The target is the UPF0033 domain-containing protein from Piscirickettsiaceae.

Target sequence: MTPTDNTDQNANPLFVDARGLKCPMPVIKLQQAIRQLKNGSEIASKTSRDTCQIIMACTDAGAPKDIESWCRVNRHTFLGCEPADDGYQCRIEVTL

Starting nanobody, numbered sequentially along the chain: EVQLVESGGGLVQAGGSLRLSCVASGISISDSILAWYRQPPGNERDWVATILVESPYYADSVKGRFTVSRDNAKNTLYLQMNSLEPEDTATYYCWDVDDDIWGQGTLVTVSS

Backbone model:
């Protein structure tokens, strides 16, 4: 029962703030974050499962659909979007 | 290492057409997001167009007149500009979102 100490699986999700941005900018920010994860030295370190989660905040009503479609084509897992204060929080799992 | 080289700019009369190219090296454009921006004289850089997941997106000011495309074999992003207007006068840049790298720009001047 160590919700914050595990460095595998769900440890250290990356937060990306795309609130206030209109399409296609939230997807551009998401791609930039994913590229940084894949190019980062943490990929080479030790992770045996090679996955990382991204939490993306957005406010454009079109963003969740664009994000889901983009994830499907690029073989990332779209875990869903939940309503938040004045927008959405979407969760994506990236296979590295 | 990563380089973007824009070309194809020039002087054209209103109503004319130009095709810009952005040749990339050090990256594969099929793995990257490249975008076209432009900087009118005395103004900030403004987004023009990009391709996401094979779908083109355009700023409202250029919809229906500009077409973005790419050729992965040549590692090149294109911008076909039709029905050019004097307000399209700007230096046009290619931007690699992942690496935050800009090309040197190519000047487009549209005269009336």
């Amino acid at each position: 029962m160590t919700p914050t100490d595990n460095t595998d699986q769900n440890a250290n999700p990356l937060f990306v703030d795309a609130r206030g941005l209109k399409c296609p900018m939230p997807v551009i920010k998401l791609q930039q974050a994913i590229r940084q994860l894949k190019n980062g030295s943490e990929i080479a370190s030790k992770t045996s499962r090679d996955t990382c989660q991204i939490i993306m905040a957005c406010t454009d009503a079109g963003a969740p659909k664009d994000i889901e479609s983009w994830c499907r084509v690029n073989r990332h897992t779209f875990l869903g979007c939940e309503p938040a204060d004045d927008g959405y929080q979407c969760r994506i799992e990236v296979t590295l | 290492e990563v380089q973007l080289v824009e070309s194809g700019g020039g002087l054209v009369q209103a109503g004319g057409s130009l095709r810009l190219s952005c040749v990339a090296s050090g990256i594969s454009i099929s793995d990257s997001i490249l975008a076209w921006y432009r900087q009118p004289p005395g103004n900030e850089r403004d987004w023009v167009a990009t391709i996401l997941v094979e779908s083109p997106y355009y700023a409202d000011s250029v919809k229906g007149r500009f077409t973005v495309s790419r050729d992965n074999a040549k590692n090149t992003l294109y911008l076909q500009m039709n029905s050019l207007e004097p307000e399209d006068t700007a230096t046009y840049y290619c931007w690699d979102v992942d690496d935050d790298i800009w090309g040197q720009g190519t000047l487009v001047t549209v005269s009336s």

Every structure and binding effect below is computed, not measured, and any of them may be mistaken.

## I33->S, L52->F and Y57->L

The first mutant changes three binder residues. I33, in CDR1, lightly touches the target's V27 and Q31. In CDR2, L52 rests on V27 and Y57 sits against P24. Is predicted binding to the target increased, decreased or unchanged by I33->S, L52->F and Y57->L together?

Decreased, by a clear margin in the prediction, so the starting design remains the incumbent. The model can't place the mutant reliably, which leaves no new contacts to read. One plausible factor is I33->S, which puts a small polar side chain where a greasy one had met V27. The three mutations can't be separated, though.

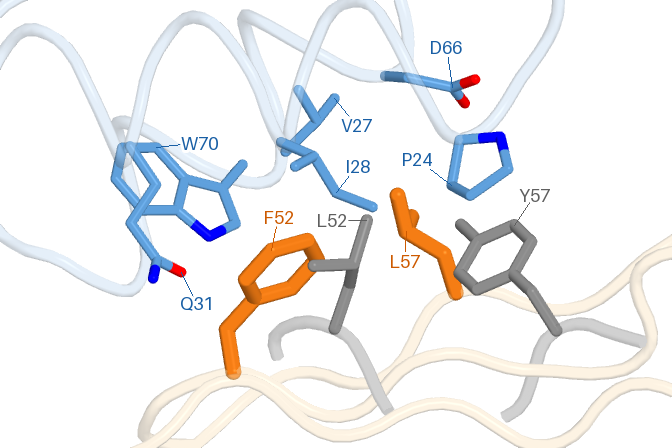
Close-up of L52->F and Y57->L, with the old side chains gray, the new ones orange and target residues including P24, V27 and W70 blue. Here and below, any dashes link polar atoms that lie close in one sampled model; only those that persist from model to model count as bonds in the text.

## D31->N and I33->L

Both mutations are in CDR1. D31 sits at the edge of contact with the target's R35, and I33 again only grazes V27 and Q31. Would the D31->N, I33->L mutant be preferred over the incumbent for engaging the target?

Yes, it is predicted to bind better, and it becomes the incumbent. L33 now lies against the target's V27, I28 and W70, while N31 comes near N74. Elsewhere, the binder's W95 gains contact with Q32, and D100 forms a salt bridge with R35. The likely reason is the fuller greasy contact at L33, but D31->N came with it and may share the credit.

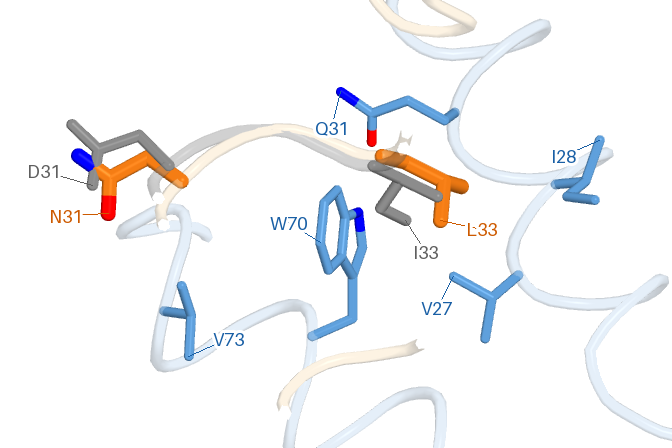
Close-up of I33->L and D31->N, with the old binder laid onto the new pose and target residues including V27, I28 and W70.

## Y57->M and D98->V

In the incumbent, Y57 of CDR2 lies on the target's C23 and P24 and hydrogen-bonds to D66. D98 of CDR3 contacts Q31 and hydrogen-bonds to it. What do Y57->M and D98->V do to binding?

They are predicted to weaken it severely, and the incumbent stays. No dependable pose emerges for the mutant. Methionine has neither tyrosine's ring nor its hydroxyl, so losing the tie to D66 may be part of the problem. The share that belongs to D98->V is unknown.

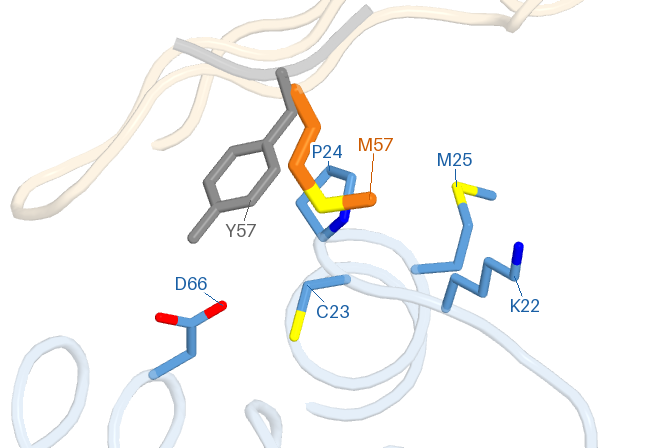
Close-up of Y57->M, with the mutant laid onto the earlier design's pose and target residues including C23, P24 and D66.

## L33->F, L52->Y and V97->I

These three binder residues all meet greasy parts of the target. L33 covers V27, I28 and W70; L52 touches V27, D66 and W70; V97, in CDR3, rests on I28 and Q31. Is this mutant likely to gain or lose affinity for the target?

It is likely to lose affinity, and by a lot, according to the model. The incumbent is kept. The mutant's position on the target can't be predicted with confidence. All three replacements are larger than the originals, so crowding is a reasonable suspicion, although the prediction doesn't show which one does the harm.

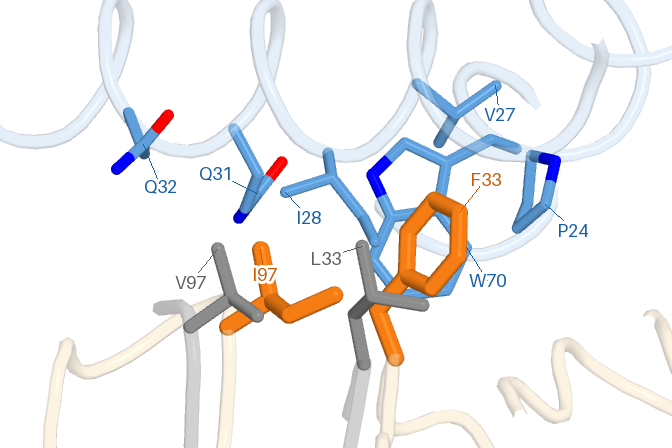
Close-up of L33->F and V97->I, with the mutant laid onto the earlier design's pose and target residues including V27, I28 and W70.

## T50->L, L52->K and D98->H

T50 and L52 belong to CDR2: the first sits against the target's P24, the second against V27, D66 and W70. D98, in CDR3, contacts and hydrogen-bonds to Q31. What is the verdict on T50->L, L52->K and D98->H?

Detrimental, with a large predicted loss of binding, so the incumbent holds its place. Again the model offers no pose worth trusting. L52->K probably hurts, since it brings a charge to a spot where a greasy side chain had met V27 and W70. The other two mutations may matter as well.

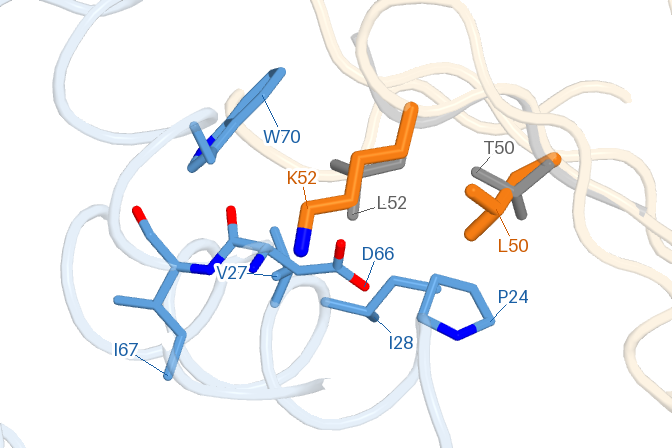
Close-up of L52->K and T50->L, with the mutant laid onto the earlier design's pose and target residues including P24, V27 and W70.

## S32->T, W95->K and D100->L

S32, in CDR1, comes just within reach of the target's W70. The other two residues are in CDR3: W95 lies on I28 and Q32, and D100 holds R35 through a salt bridge. How should the effect of these three mutations on predicted binding be classed: increased, decreased or unchanged?

Decreased, and strongly so in the prediction. The incumbent carries on. The mutant has no well-defined placement, so its contacts can't be compared. Uncharged leucine can't form a salt bridge with R35, which likely contributes, but W95->K also removes a large aromatic side chain.

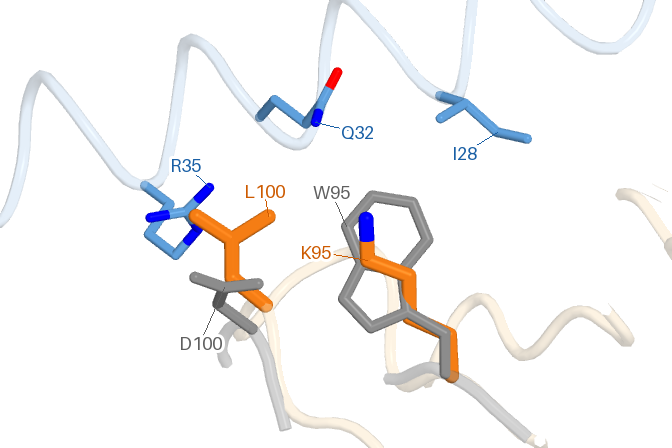
Close-up of W95->K and D100->L, with the mutant laid onto the earlier design's pose and target residues I28, Q32 and R35.

## S55->K, D98->F and D99->Y

S55, in CDR2, makes no steady contact with the target. In CDR3, D98 touches and hydrogen-bonds to Q31, while D99 only skims R35. Would a mutant with S55->K, D98->F and D99->Y be preferred over the incumbent?

Yes, the model expects it to bind better, and it becomes the new incumbent. F98 now rests on the target's Q31 and W70. K55 still has no steady partner, and Y99 does no more than skim R35. The likeliest gain is the aromatic ring of F98 meeting W70, though the three mutations weren't tested apart.

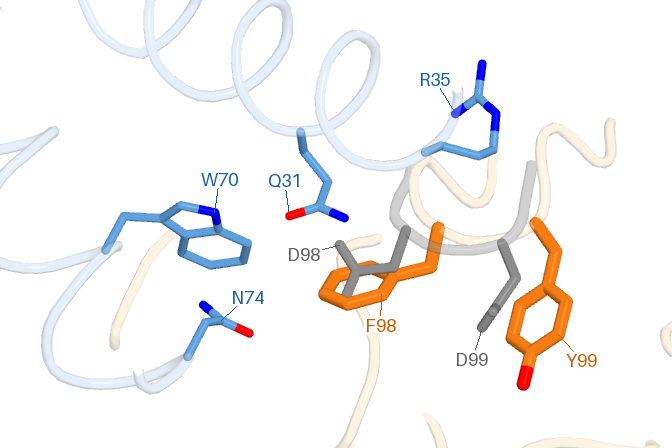
Close-up of D98->F and D99->Y, with target residues Q31, R35, W70 and N74.

## S32->N, V53->L and P56->L

S32 of CDR1 and P56 of CDR2 have no steady target contact in the incumbent. V53, also in CDR2, sits on the target's W70 and V73. What does this trio of mutations do to binding?

It is predicted to strengthen binding, and the mutant takes over as the incumbent. L53 keeps W70 and V73 and adds S69; N32 lightly meets W70; L56 still touches nothing steadily. K55 now forms a salt bridge with D66, and the backbone of F98 hydrogen-bonds to R35. Leucine is larger than valine, which may explain the wider contact at 53, but the credit stays shared.

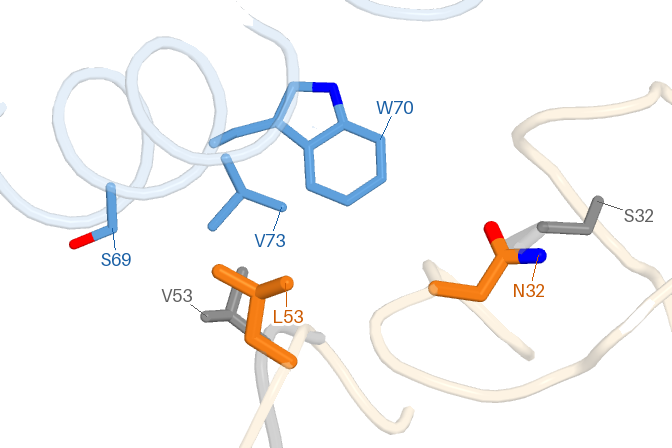
Close-up of V53->L and S32->N, with target residues S69, W70 and V73.

## L33->I, E54->T and F98->N

L33, in CDR1, covers the target's V27, I28 and W70. E54, in CDR2, has no steady contact. F98, in CDR3, lies on Q31 and W70, with its backbone hydrogen-bonded to R35. Is the mutant likely to gain or lose affinity?

It is likely to lose affinity, a plain drop in the prediction, so the incumbent remains. I33 keeps its old contacts and adds Q31, and T54 stays idle. N98 still touches Q31 and W70, but the backbone bond to R35 is gone. Asparagine also gives up the aromatic ring beside W70, a probable though unproven cause.

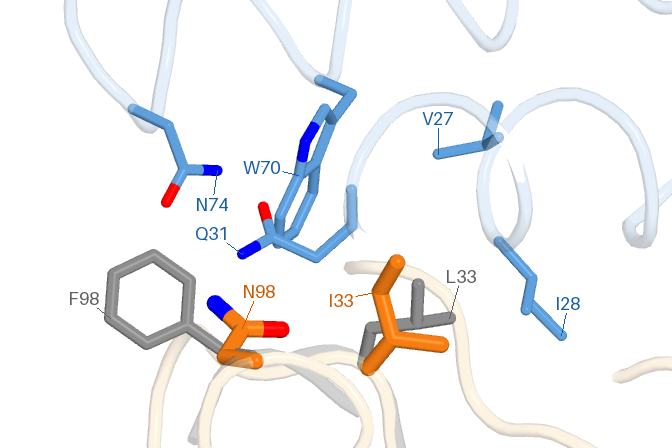
Close-up of L33->I and F98->N, with target residues including V27, I28, Q31 and W70.

## F98->I, Y99->F and D100->L

Three neighbors in CDR3 change at once. F98 contacts the target's Q31 and W70 and its backbone hydrogen-bonds to R35; the backbone of Y99 does the same; D100 sits against R35. What is the verdict on the mutant?

Detrimental, with a large predicted loss. The incumbent is unchanged. I98 reaches only W70, F99 merely grazes R35, and both backbone bonds disappear. L100 still lies against R35. Isoleucine is smaller than phenylalanine and has no ring, which could account for the thinner contact at 98, but not necessarily for the whole loss.

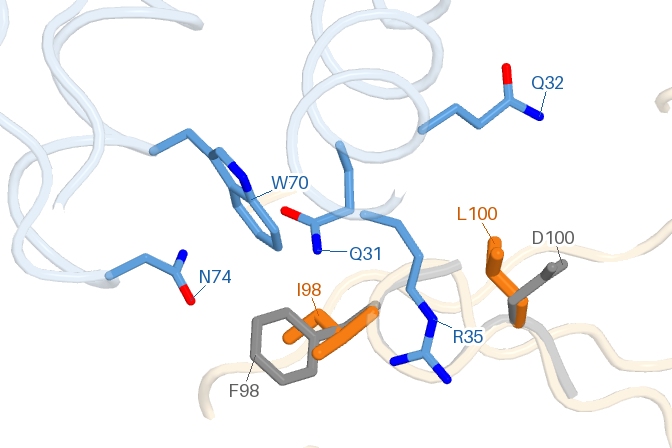
Close-up of F98->I and D100->L, with target residues including Q31, R35 and W70.

## K55->Q, Y57->L and V97->Y

In CDR2, K55 forms a salt bridge with the target's D66, and Y57 hydrogen-bonds to that same residue while resting on C23 and P24. V97, in CDR3, meets I28 and Q31. Do K55->Q, Y57->L and V97->Y increase, decrease or not change predicted binding?

They decrease it, and heavily, so the incumbent survives. The model reaches no firm view of how this mutant sits. Glutamine is uncharged and can't replace the salt bridge to D66, a likely weakness. V97->Y adds bulk in the same mutant, so the blame can't be divided.

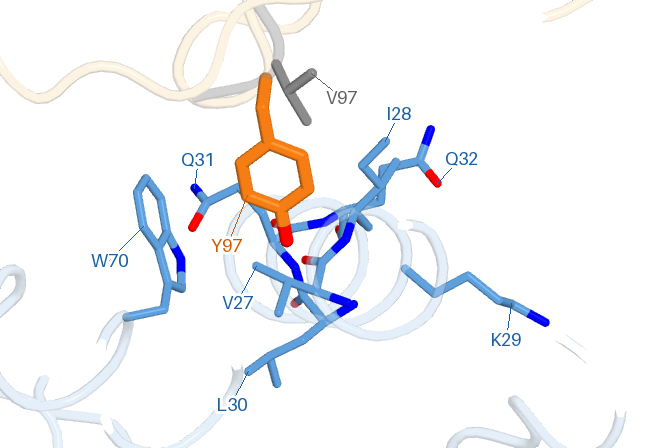
Close-up of V97->Y, with the mutant laid onto the earlier design's pose and target residues including I28, Q31 and W70.

## L33->Y, T50->Q and Y99->N

L33 of CDR1 rests on the target's V27, I28 and W70, and T50 of CDR2 on P24. Y99 of CDR3 hydrogen-bonds to R35 through its backbone. Would this mutant be preferred over the incumbent?

No, the incumbent is predicted to bind far better and is retained. The mutant's pose is too uncertain to interpret. Tyrosine is bulkier and more polar than leucine, so it may suit the greasy surface at V27 and I28 poorly. That remains an inference, with two other mutations present.

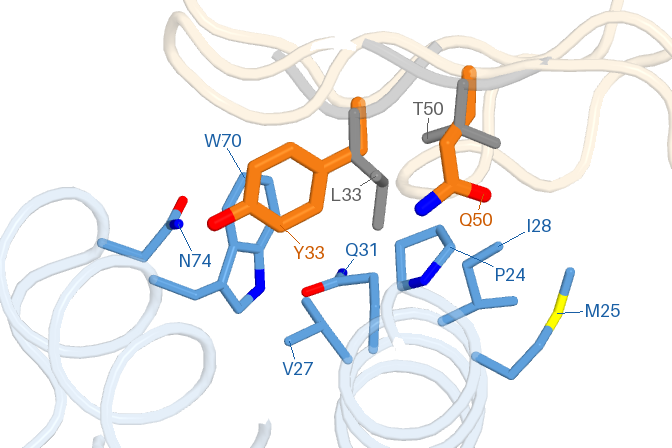
Close-up of L33->Y and T50->Q, with the mutant laid onto the earlier design's pose and target residues including P24, V27, I28 and W70.

## K55->N and Y57->W

Both CDR2 residues reach the target's D66, K55 by a salt bridge and Y57 by a hydrogen bond. Y57 also lies on C23 and P24. What do K55->N and Y57->W do to binding?

They are predicted to weaken it greatly, and the incumbent stays in place. No convincing pose is found. Asparagine lacks lysine's positive charge, so the salt bridge to acidic D66 can't form. Y57->W keeps an aromatic side chain, yet that isn't enough to rescue this pair.

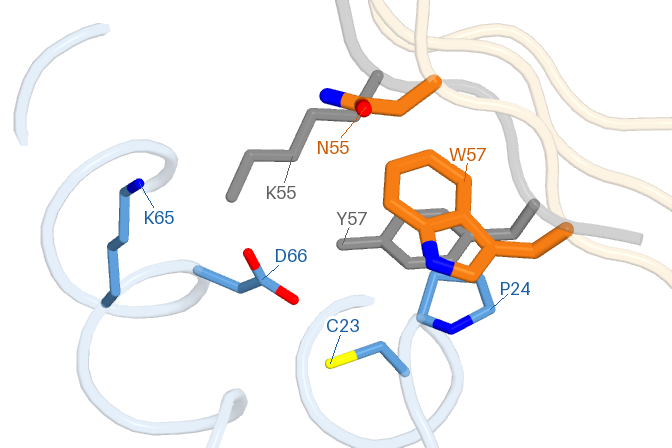
Close-up of Y57->W and K55->N, with target residues C23, P24, K65 and D66.

## N32->D, L53->V and Y99->N

N32, in CDR1, lightly meets the target's W70. L53, in CDR2, covers S69, W70 and V73. The backbone of Y99, in CDR3, hydrogen-bonds to R35. Is the mutant likely to gain or lose affinity?

It is likely to lose affinity, plainly but not drastically by the model's estimate. The incumbent is kept. V53 now touches only V73, a loss that fits valine's smaller size. D32 stays near W70, N99 keeps its backbone bond, and F98 even gains contact with N74 and a backbone bond to Q31. Those gains evidently don't compensate.

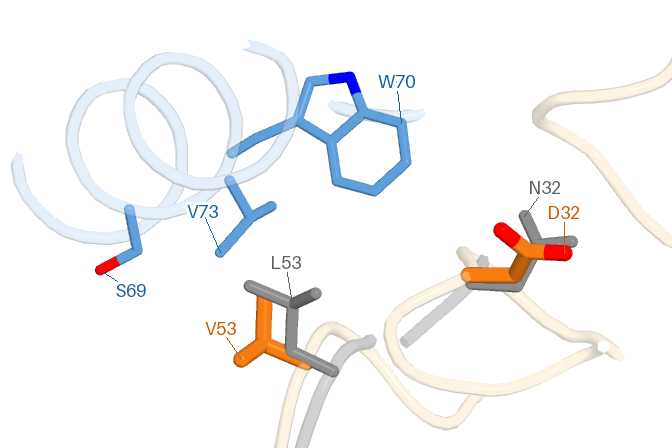
Close-up of L53->V and N32->D, with target residues S69, W70 and V73.

## L53->W and V97->F

L53, in CDR2, lies across the target's S69, W70 and V73, and V97, in CDR3, sits on I28 and Q31. What is the verdict on exchanging them for the aromatic residues W and F?

Detrimental, with a large predicted drop in binding, so the incumbent stands. The model can't settle the mutant on the target. Both new side chains are much bulkier than the old ones and may not fit, though either one alone could be responsible.

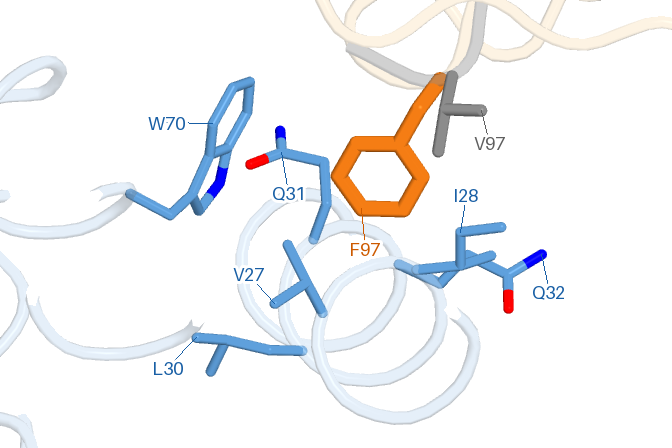
Close-up of V97->F, with the mutant laid onto the earlier design's pose and target residues including V27, I28, Q31 and W70.

## N32->L, T50->F and Y57->L

N32, in CDR1, has a light contact with the target's W70. In CDR2, T50 meets P24, while Y57 rests on C23 and P24 and hydrogen-bonds to D66. Is predicted binding increased, decreased or unchanged?

Decreased, by a wide margin, and the incumbent remains. F50 gains I28 alongside P24, and L32 shifts toward V73. L57 keeps C23 and P24 but loses the bond to D66, as expected of a side chain with no polar group. The binder's W47 also loses M25, and L52 loses W70. Added contact at 50 doesn't offset the rest.

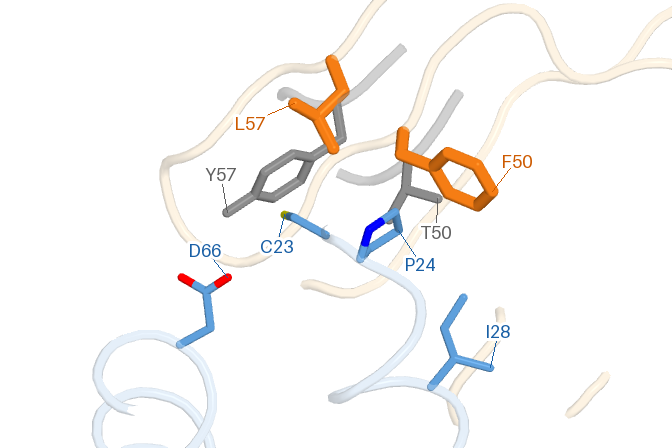
Close-up of Y57->L and T50->F, with target residues C23, P24, I28 and D66.

## N32->K, Y99->N and D100->E

N32 of CDR1 lightly touches the target's W70. In CDR3, Y99 hydrogen-bonds to R35 through its backbone, and D100 sits against R35. Would this mutant be preferred over the incumbent?

No, the incumbent is predicted to bind much better and stays. Yet K32 remains near W70, N99 keeps the backbone bond, and E100 even forms a salt bridge with R35. The visible contacts don't explain the result, and no single mutation can be blamed.

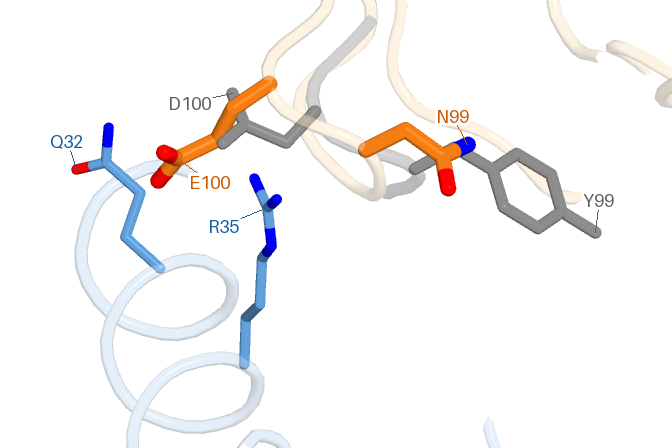
Close-up of D100->E and Y99->N, with target residues Q32 and R35.

## L52->Y, Y57->N and D100->K

L52, in CDR2, contacts the target's V27, D66 and W70. Y57, in the same loop, rests on C23 and P24 and hydrogen-bonds to D66. D100, in CDR3, lies against R35. What does the triple mutation do to binding?

It is predicted to weaken binding drastically, and the incumbent is not replaced. The mutant's pose can't be pinned down. D100->K sets a positive charge near the positive R35, where repulsion is likely, but the two CDR2 mutations may do just as much damage.

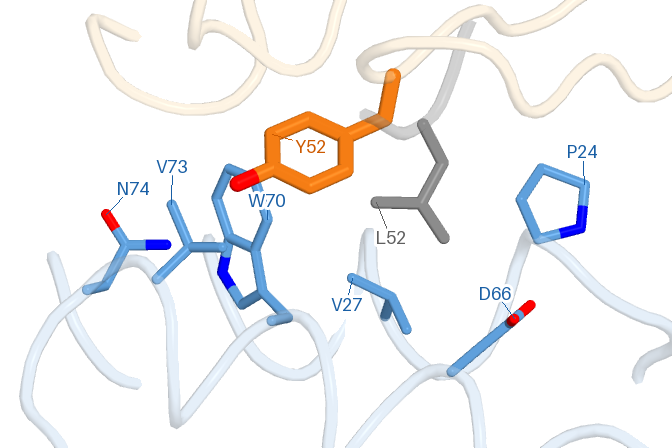
Close-up of L52->Y, with the mutant laid onto the earlier design's pose and target residues including V27, D66 and W70.

## The overall best

The best design is the mutant that added S32->N, V53->L and P56->L. It also carries D31->N, I33->L, S55->K, D98->F and D99->Y, and it is predicted to bind far better than the start.

Final nanobody sequence: EVQLVESGGGLVQAGGSLRLSCVASGISISNNLLAWYRQPPGNERDWVATILLEKLYYADSVKGRFTVSRDNAKNTLYLQMNSLEPEDTATYYCWDVFYDIWGQGTLVTVSS

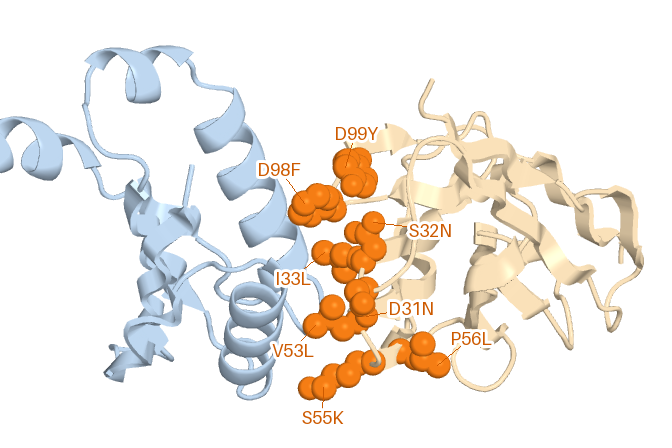
The whole final complex, with the target pale blue, the binder pale orange and the side chains that differ from the start as orange spheres.

## What this target wants from a binder

The predictions favor a greasy center with polar ties around it. Leucines at binder positions 33, 52 and 53 cover the target's V27, I28, W70 and V73, and V97 adds contact with I28. Larger side chains at these four positions always came with a predicted loss, as did the smaller valine at 53, so size seems to matter. An aromatic residue suits 98, beside W70; N and I there both came with losses.

Around that center, K55 and Y57 both hold the acidic D66, and every mutant that changed either one from this pairing fared worse. D100 suits the positive R35, but charge alone isn't enough, since the mutant with E100 also lost. W95 and T50 are best left alone, on thinner evidence. At 99 the contact comes from the backbone, so the side chain's role is unclear.

The predictions warn against bulk at 33, 52, 53 and 97, charge at 52, and the loss of either partner to D66. Since mutations always came in groups, each of these lessons is a leaning and not a proof.